Engineer: A lysine on one helix of our target, a hydrogenase maturation protease from Actinomycetota, stands out beside a patch of leucines. The starting design against this site is an 89-residue minibinder.

Target sequence: MPLRTLVLCMGNPILSDDGVGLVVAERLRAVSLPDGVQVVESEVAGLRLLELMRGFDKVIIVDALKSGRTPGEIVRFSGEDFRGGHRYSSAHSIGIVTTLELGRKLEYVMPAEVIAFTVEAEDVETFGEHLSPSVAAAVDDVLDLVKRELGCS

Starting binder: GYDLKYEVEDIIIEQKGKNTVVVTVTLDGETVTATYDIEKHAGVPVRFKFKSTAVKEIVIAYDAKDNILIAVVVDASDKAKKYEVKLLQ

This is the structural model for those sequences.
Amino acid sequence: MPLRTLVLCMGNPILSDDGVGLVVAERLRAVSLPDGVQVVESEVAGLRLLELMRGFDKVIIVDALKSGRTPGEIVRFSGEDFRGGHRYSSAHSIGIVTTLELGRKLEYVMPAEVIAFTVEAEDVETFGEHLSPSVAAAVDDVLDLVKRELGCS
Amino acid sequence: GYDLKYEVEDIIIEQKGKNTVVVTVTLDGETVTATYDIEKHAGVPVRFKFKSTAVKEIVIAYDAKDNILIAVVVDASDKAKKYEVKLLQ
Repeated sequence: MPLRTLVLCMGNPILSDDGVGLVVAERLRAVSLPDGVQVVESEVAGLRLLELMRGFDKVIIVDALKSGRTPGEIVRFSGEDFRGGHRYSSAHSIGIVTTLELGRKLEYVMPAEVIAFTVEAEDVETFGEHLSPSVAAAVDDVLDLVKRELGCS
Repeated sequence: GYDLKYEVEDIIIEQKGKNTVVVTVTLDGETVTATYDIEKHAGVPVRFKFKSTAVKEIVIAYDAKDNILIAVVVDASDKAKKYEVKLLQ
């Protein structure tokens, strides 16, 4: 049985850089992906993620983050960063640790591996469909990182 | 009163007006209540912990897109049940 991998692209496409995950999702759908990979767009956080993540072995999150880093900077977060680190704190990731914990208590099949690639945002508040130049310049790099994580070229 | 009452098994979920949801759980003769405010708590799951010997916690979240309240009840044995109810507008 091939591994089931969810690429969860988060954000709001009309809030400037908050749409970067959705731009990556659009790009991924134009790429030939391995069997068992599903690309899903979501602007919702919290316990709704429970149903989205259940049944997958691996989840790759693509999101914008405003954390004080240089806009366009890409950061990878993984297992340890979600459990005790809590430095991955975007508006869309609220409840990811809670979701994984509750899913296991509900006896759901929950992913054993969760990875996030974040792009540091410049603007997530202005209405608009355009990414800032620094975030737009990062899209190809984020796409490459996600494709490498999926085992494709 | 309340505008919506969802009652099944050991849980009662009541919408009181637009923004207030009261979740009541009775297990093994013990009753606990959590009050969730959609505006105050919006956007995050809220954990209500209890000193009850039957109910450890209730985790409540609200999904604004579909207007759904989600409650997960964790019992003293660390087992959970999930309930969802579509609220009135």

How do they meet?

Analyst: These structures and outcomes are model predictions, so experiments might show something different. That lysine, target Lys105, forms salt bridges with binder Glu57 and Asp78 and a backbone hydrogen bond with binder Ala80. The binder's strands cover target Leu47 and Leu102, with further salt bridges to target Arg48, Glu51 and Glu101.

Engineer: Call the best design so far the template. Does Ala61→Met + Asp78→Gly + Ala80→Met reduce its affinity?

Analyst: Yes, predicted affinity drops sharply, and no reliable pose emerges. The alanines sit against target Leu47, Lys105 and Leu106, where methionines may not fit, and glycine cannot keep the Lys105 salt bridge. Any of the swaps could be responsible.

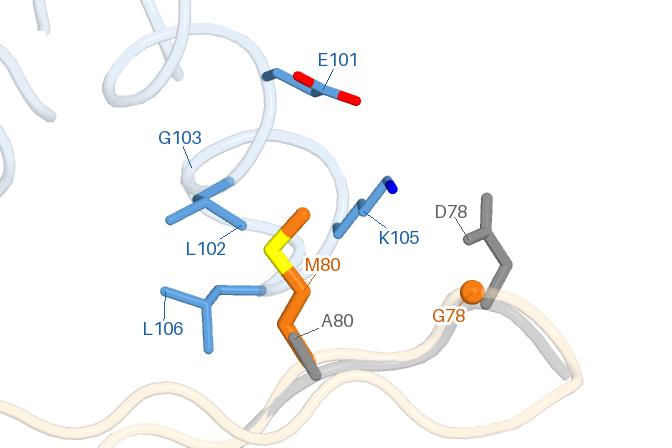
Ala80→Met and Asp78→Gly overlaid on the template's pose near target Lys105 and Leu106, with old side chains gray, new ones orange and target residues blue. These views use one predicted model apiece and draw its polar contacts as dashes; the text goes by what most predictions agree on, which may be fewer bonds.

Engineer: Tighter or looser binding after Arg47→Glu + Val59→Met?

Analyst: Looser, by prediction. Binder position 47 trades its salt bridge with target Glu101 for a like-charge encounter, a plausible cause. Binder Met59 reaches beyond target Leu102 to Thr98, Glu101 and Lys105, but some packing elsewhere disappears.

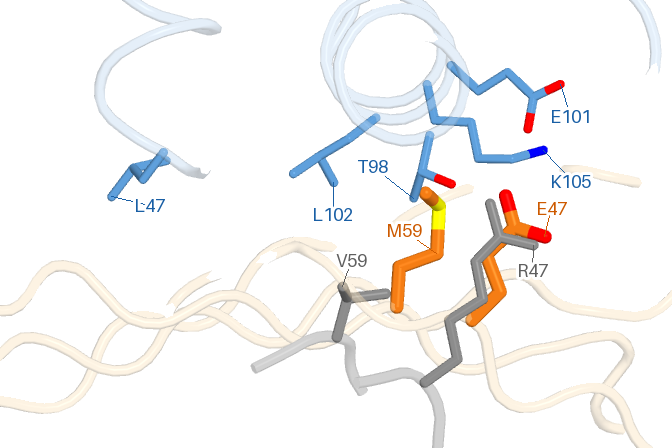
Val59→Met and Arg47→Glu beside target Thr98, Glu101 and Leu102.

Engineer: Does binding rise after Arg47→Ile + Val74→Ala + Lys79→Arg?

Analyst: No, it is predicted to fall steeply, with no dependable pose. Isoleucine cannot pair with target Glu101, and alanine offers target Lys105 less surface. Binder Lys79 only grazes that lysine in the template.

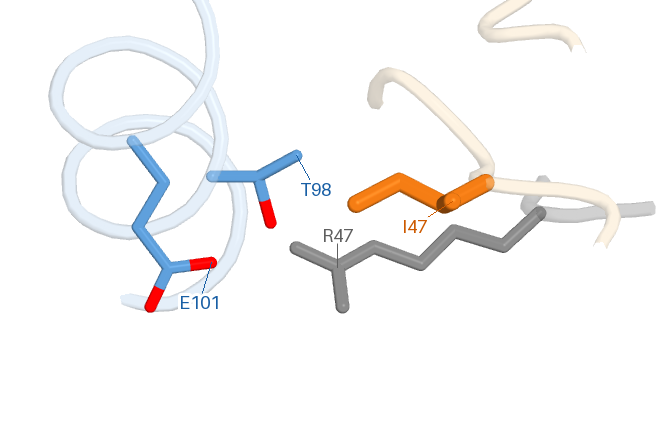
Arg47→Ile near target Thr98 and Glu101.

Engineer: Would the Val74→His + Asp78→Gln + Lys82→Trp variant bind better or worse than the template?

Analyst: Far worse in the model, which cannot place it confidently. The swaps remove the charges that pair with target Lys105 and Glu51, and tryptophan may crowd target Leu50, Leu106 and Tyr108.

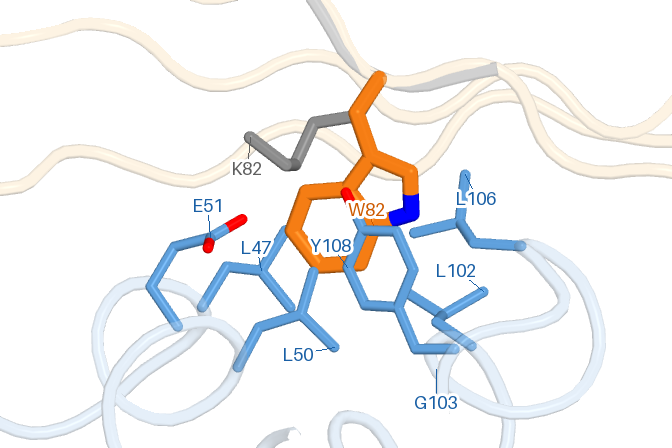
Lys82→Trp overlaid on the template's pose near target Glu51, Leu106 and Tyr108.

Engineer: Is binding diminished in the Pro45→Ile + Glu57→Tyr variant?

Analyst: No, predicted binding is about the same, so the template stays. In the binder's loop, Ile45 keeps target Gly46 and Leu47 and adds Gly95. The binder's Glu57 salt bridge and Ala80 hydrogen bond to target Lys105 vanish, so they may be dispensable or compensated.

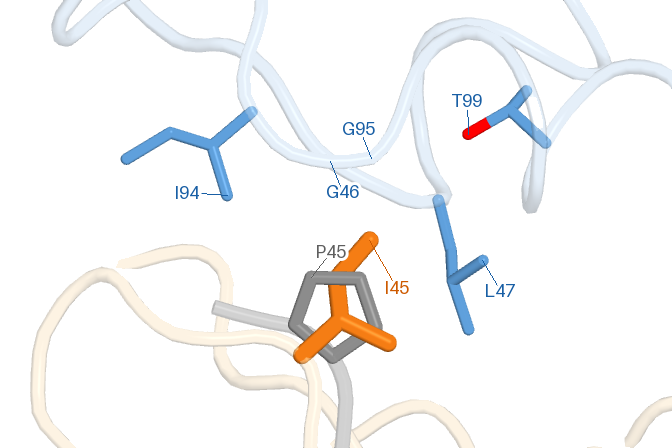
Pro45→Ile beside target Gly46, Leu47 and Gly95.

Engineer: Does Ala61→Ser + Asp78→Tyr reduce affinity?

Analyst: No, predicted affinity increases, and this becomes the template. Binder Ser61 still rests against target Leu47 and adds a hydrogen bond to its backbone. Binder Tyr78 makes no lasting contact, and target Lys105 loses its salt bridges and backbone hydrogen bond. Serine looks the likelier contributor, though the swaps come together.

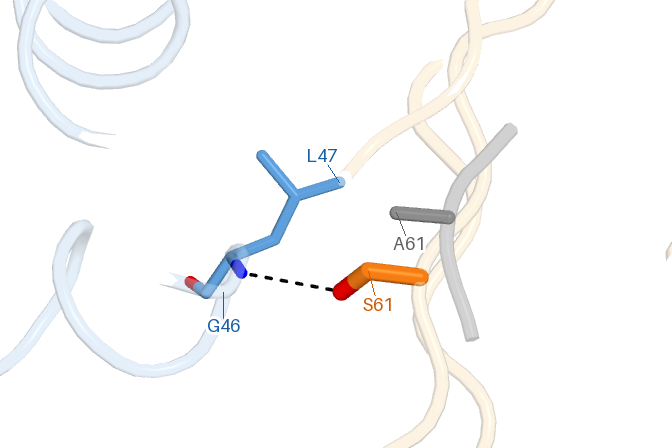
Ala61→Ser beside target Gly46 and Leu47.

Engineer: Tighter or looser after Arg47→Tyr + Lys82→Tyr?

Analyst: Much looser in the prediction, with no trustworthy pose. The original side chains pair with target Glu101 and Glu51, respectively, and neutral rings probably cannot replace those attractions.

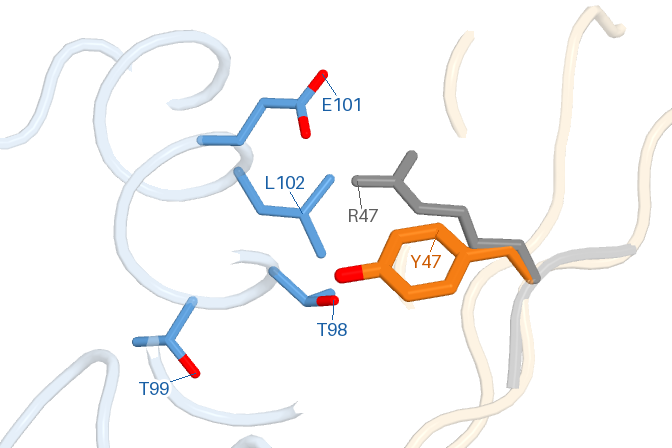
Arg47→Tyr overlaid on the template's pose near target Thr98, Glu101 and Leu102.

Engineer: Does binding rise after Pro45→Asp + Arg47→Leu + Ser61→Ala?

Analyst: No, modelled binding falls a long way. Binder Asp45 gains a hydrogen bond to the backbone of target Leu47, but position 61 loses its own, and the salt bridge to target Glu101 goes. The pose shifts, and binder Val72 leaves target Leu102. Regaining the binder's Ala80 backbone bond apparently cannot compensate.

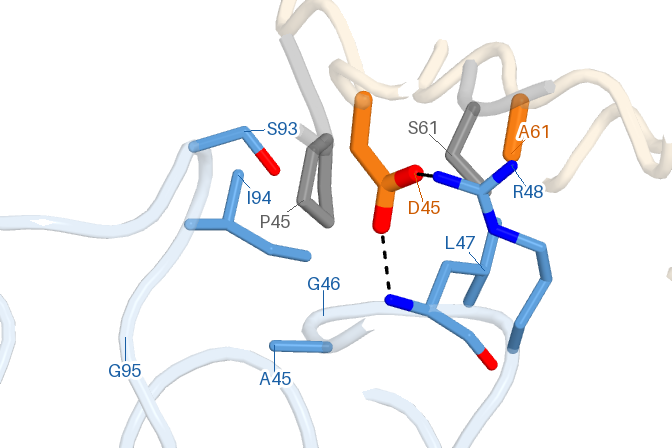
Pro45→Asp and Ser61→Ala near target Gly46, Leu47 and Ile94.

Engineer: Would Val8→Ala + Tyr78→Asp + Leu88→Ala bind better or worse than the template?

Analyst: Neither; the prediction is about level, and the template stays. Binder Asp78 and Ala80 recover their bonds to target Lys105, but binder Lys56 now lies near that positive charge, perhaps offsetting the gain. Binder positions 8 and 88 make no stable target contact.

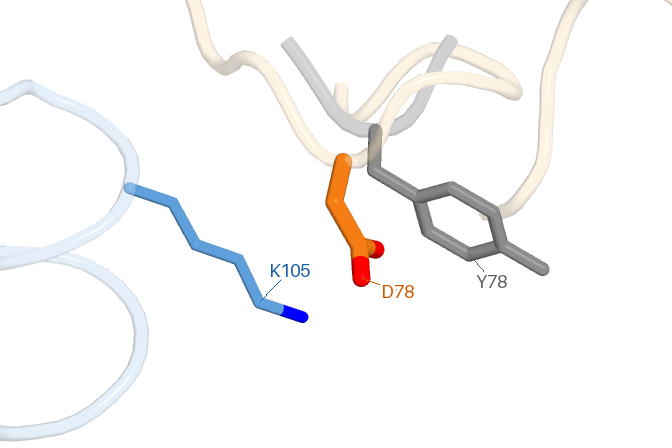
Tyr78→Asp beside target Lys105.

Engineer: Is binding diminished with Asp3→Tyr + Tyr78→Asp + Leu88→Ala?

Analyst: No, computed binding holds steady, leaving the template unchanged. Binder Asp78, Glu57 and Ala80 all engage target Lys105, while positions 3 and 88 stay out of the interface. Again binder Lys56 sits close to that lysine and may repel it.

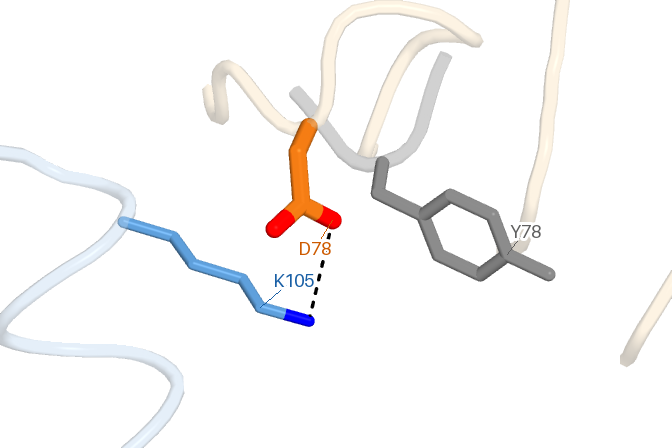
Tyr78→Asp with target Lys105.

Engineer: Does Ala42→Met + Ser61→Val + Lys82→Asn reduce affinity?

Analyst: Yes, expected affinity decreases greatly, and the pose is uncertain. Valine lacks the hydroxyl that bonds to target Leu47, and asparagine lacks the charge for target Glu51. Binder Ala42 only brushes target Val44, so its part is unclear.

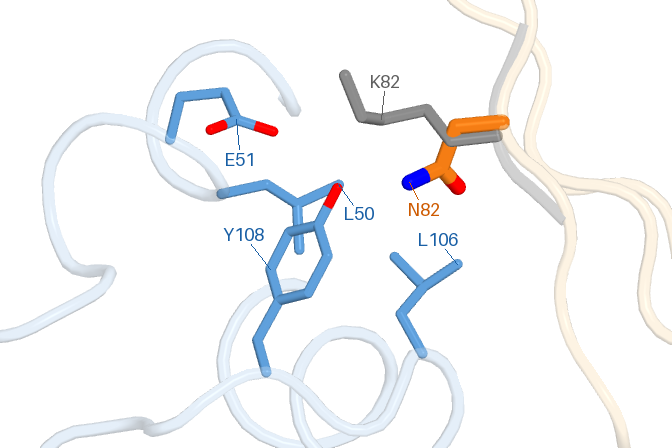
Lys82→Asn overlaid on the template's pose near target Glu51, Leu106 and Tyr108.

Engineer: Tighter or looser after Val8→Ala + Lys56→Asp + Tyr78→Asp?

Analyst: Tighter, by prediction, and all three swaps enter the template. Binder Asp78 lies against target Lys105 and restores the salt bridge. Binder positions 8 and 56 have no persistent target contact, but Asp56 plausibly removes the repulsion suspected when Asp78 returns alongside Lys56. This variant also keeps binder Leu88, unlike those earlier two, so the charge reversal is not isolated.

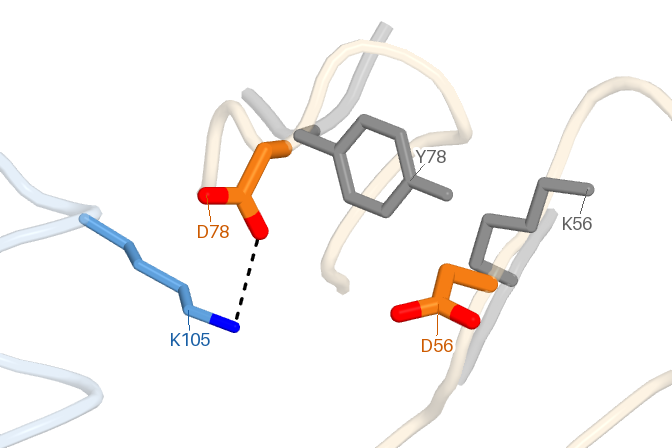
Tyr78→Asp and Lys56→Asp with target Lys105.

Engineer: Does binding rise after Glu57→Lys + Ile60→Leu?

Analyst: No, predicted binding falls sharply. Binder position 57 loses only a glancing touch on target Lys105, position 60 still skims target Leu47, and new contacts appear elsewhere. The contacts don't explain the drop, though added positive charge near Lys105 might contribute.

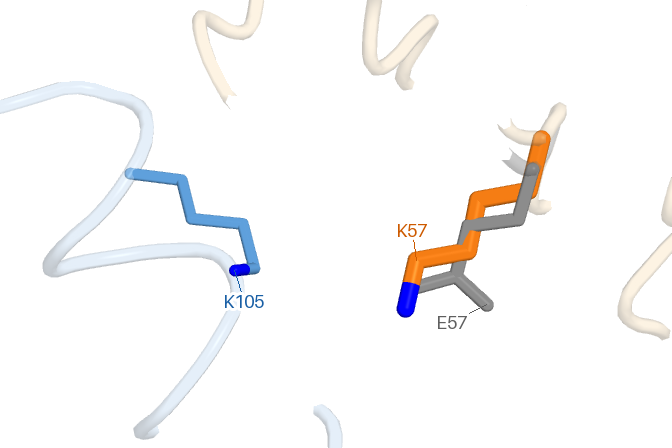
Glu57→Lys with target Lys105.

Engineer: Would Gly43→Met + Glu57→Tyr + Ser61→Leu bind better or worse than the template?

Analyst: Much worse, the model predicts. Binder Met43 gains packing on target Val44, and position 57 still only grazes target Lys105. Binder Leu61 loses the hydrogen bond and close fit with target Leu47, while binder Pro45, Ile70 and Asp78 also lose packing. Leucine may be propping the surfaces apart.

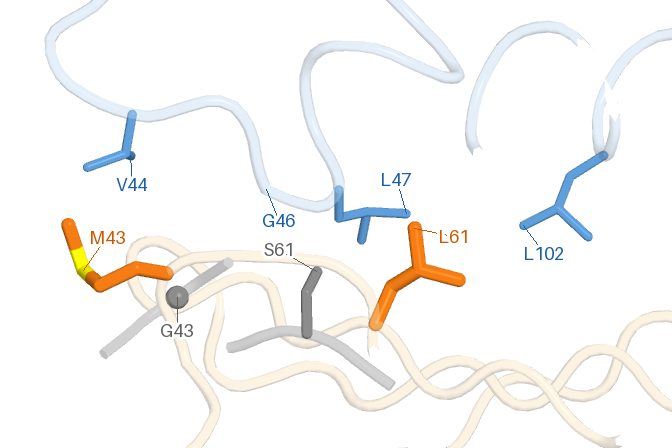
Ser61→Leu and Gly43→Met near target Val44, Gly46, Leu47 and Leu102.

Engineer: Is binding diminished in the Ser61→Thr + Ile70→Arg variant?

Analyst: Yes, severely in the prediction, with no convincing pose. Binder Ile70 nestles against target Leu47 and Arg48, so arginine there would bring like charges together. Threonine keeps a hydroxyl, but its extra methyl may crowd target Leu47. Either swap could be the cause.

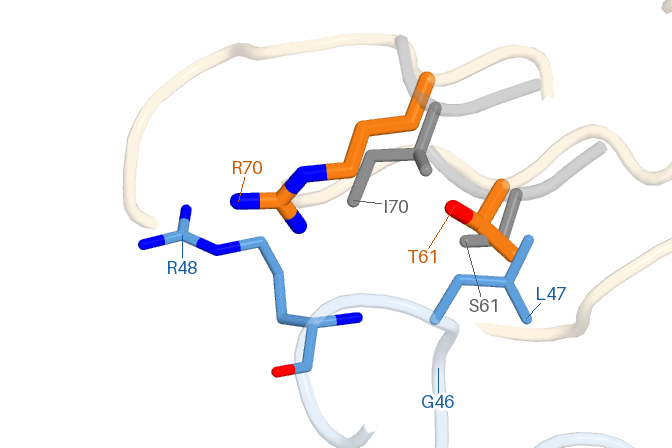
Ile70→Arg and Ser61→Thr overlaid on the template's pose near target Gly46, Leu47 and Arg48.

Engineer: Which design comes out best overall?

Analyst: The template carrying Val8→Ala + Lys56→Asp + Ala61→Ser, with its original Asp78 restored. It has a confidently modelled interface and is predicted to bind far better than the start.

Final binder: GYDLKYEAEDIIIEQKGKNTVVVTVTLDGETVTATYDIEKHAGVPVRFKFKSTAVDEIVISYDAKDNILIAVVVDASDKAKKYEVKLLQ

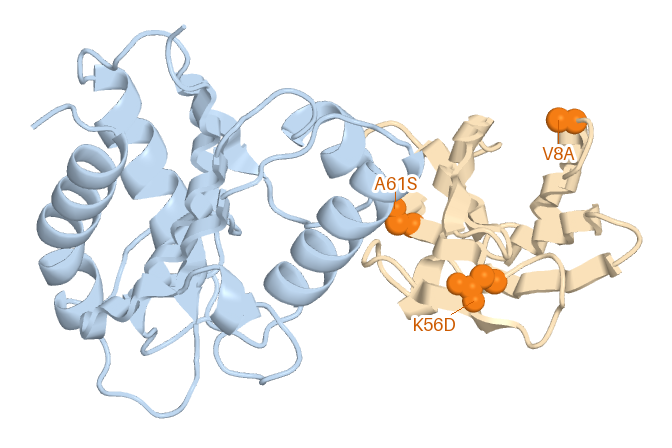
The final complex, with the target pale blue, the binder pale orange and side chains that differ from the start as orange spheres.

Engineer: What does this target want from a binder?

Analyst: The predictions favor a small hydrogen-bonding side chain at binder position 61, where serine reaches the backbone of target Leu47. Around it, nonpolar binder residues supply the packing: Pro45 and Ile70 on target Leu47, Val59 and Val72 on target Leu102, and Val74 and Ala80 on target Lys105.

They also favor complementary charges: binder Arg47 for target Glu101, binder Lys82 for target Glu51, binder Asp63 and Asp66 for target Arg48, and binder Asp78 for target Lys105.

Because the swaps come in groups, each preference is an inference. On the binder, the predictions argue against anything larger than serine at 61, losing the positive charge at 47 or 82, and placing positive charge at 56, 57 or 70, near the target's own basic residues.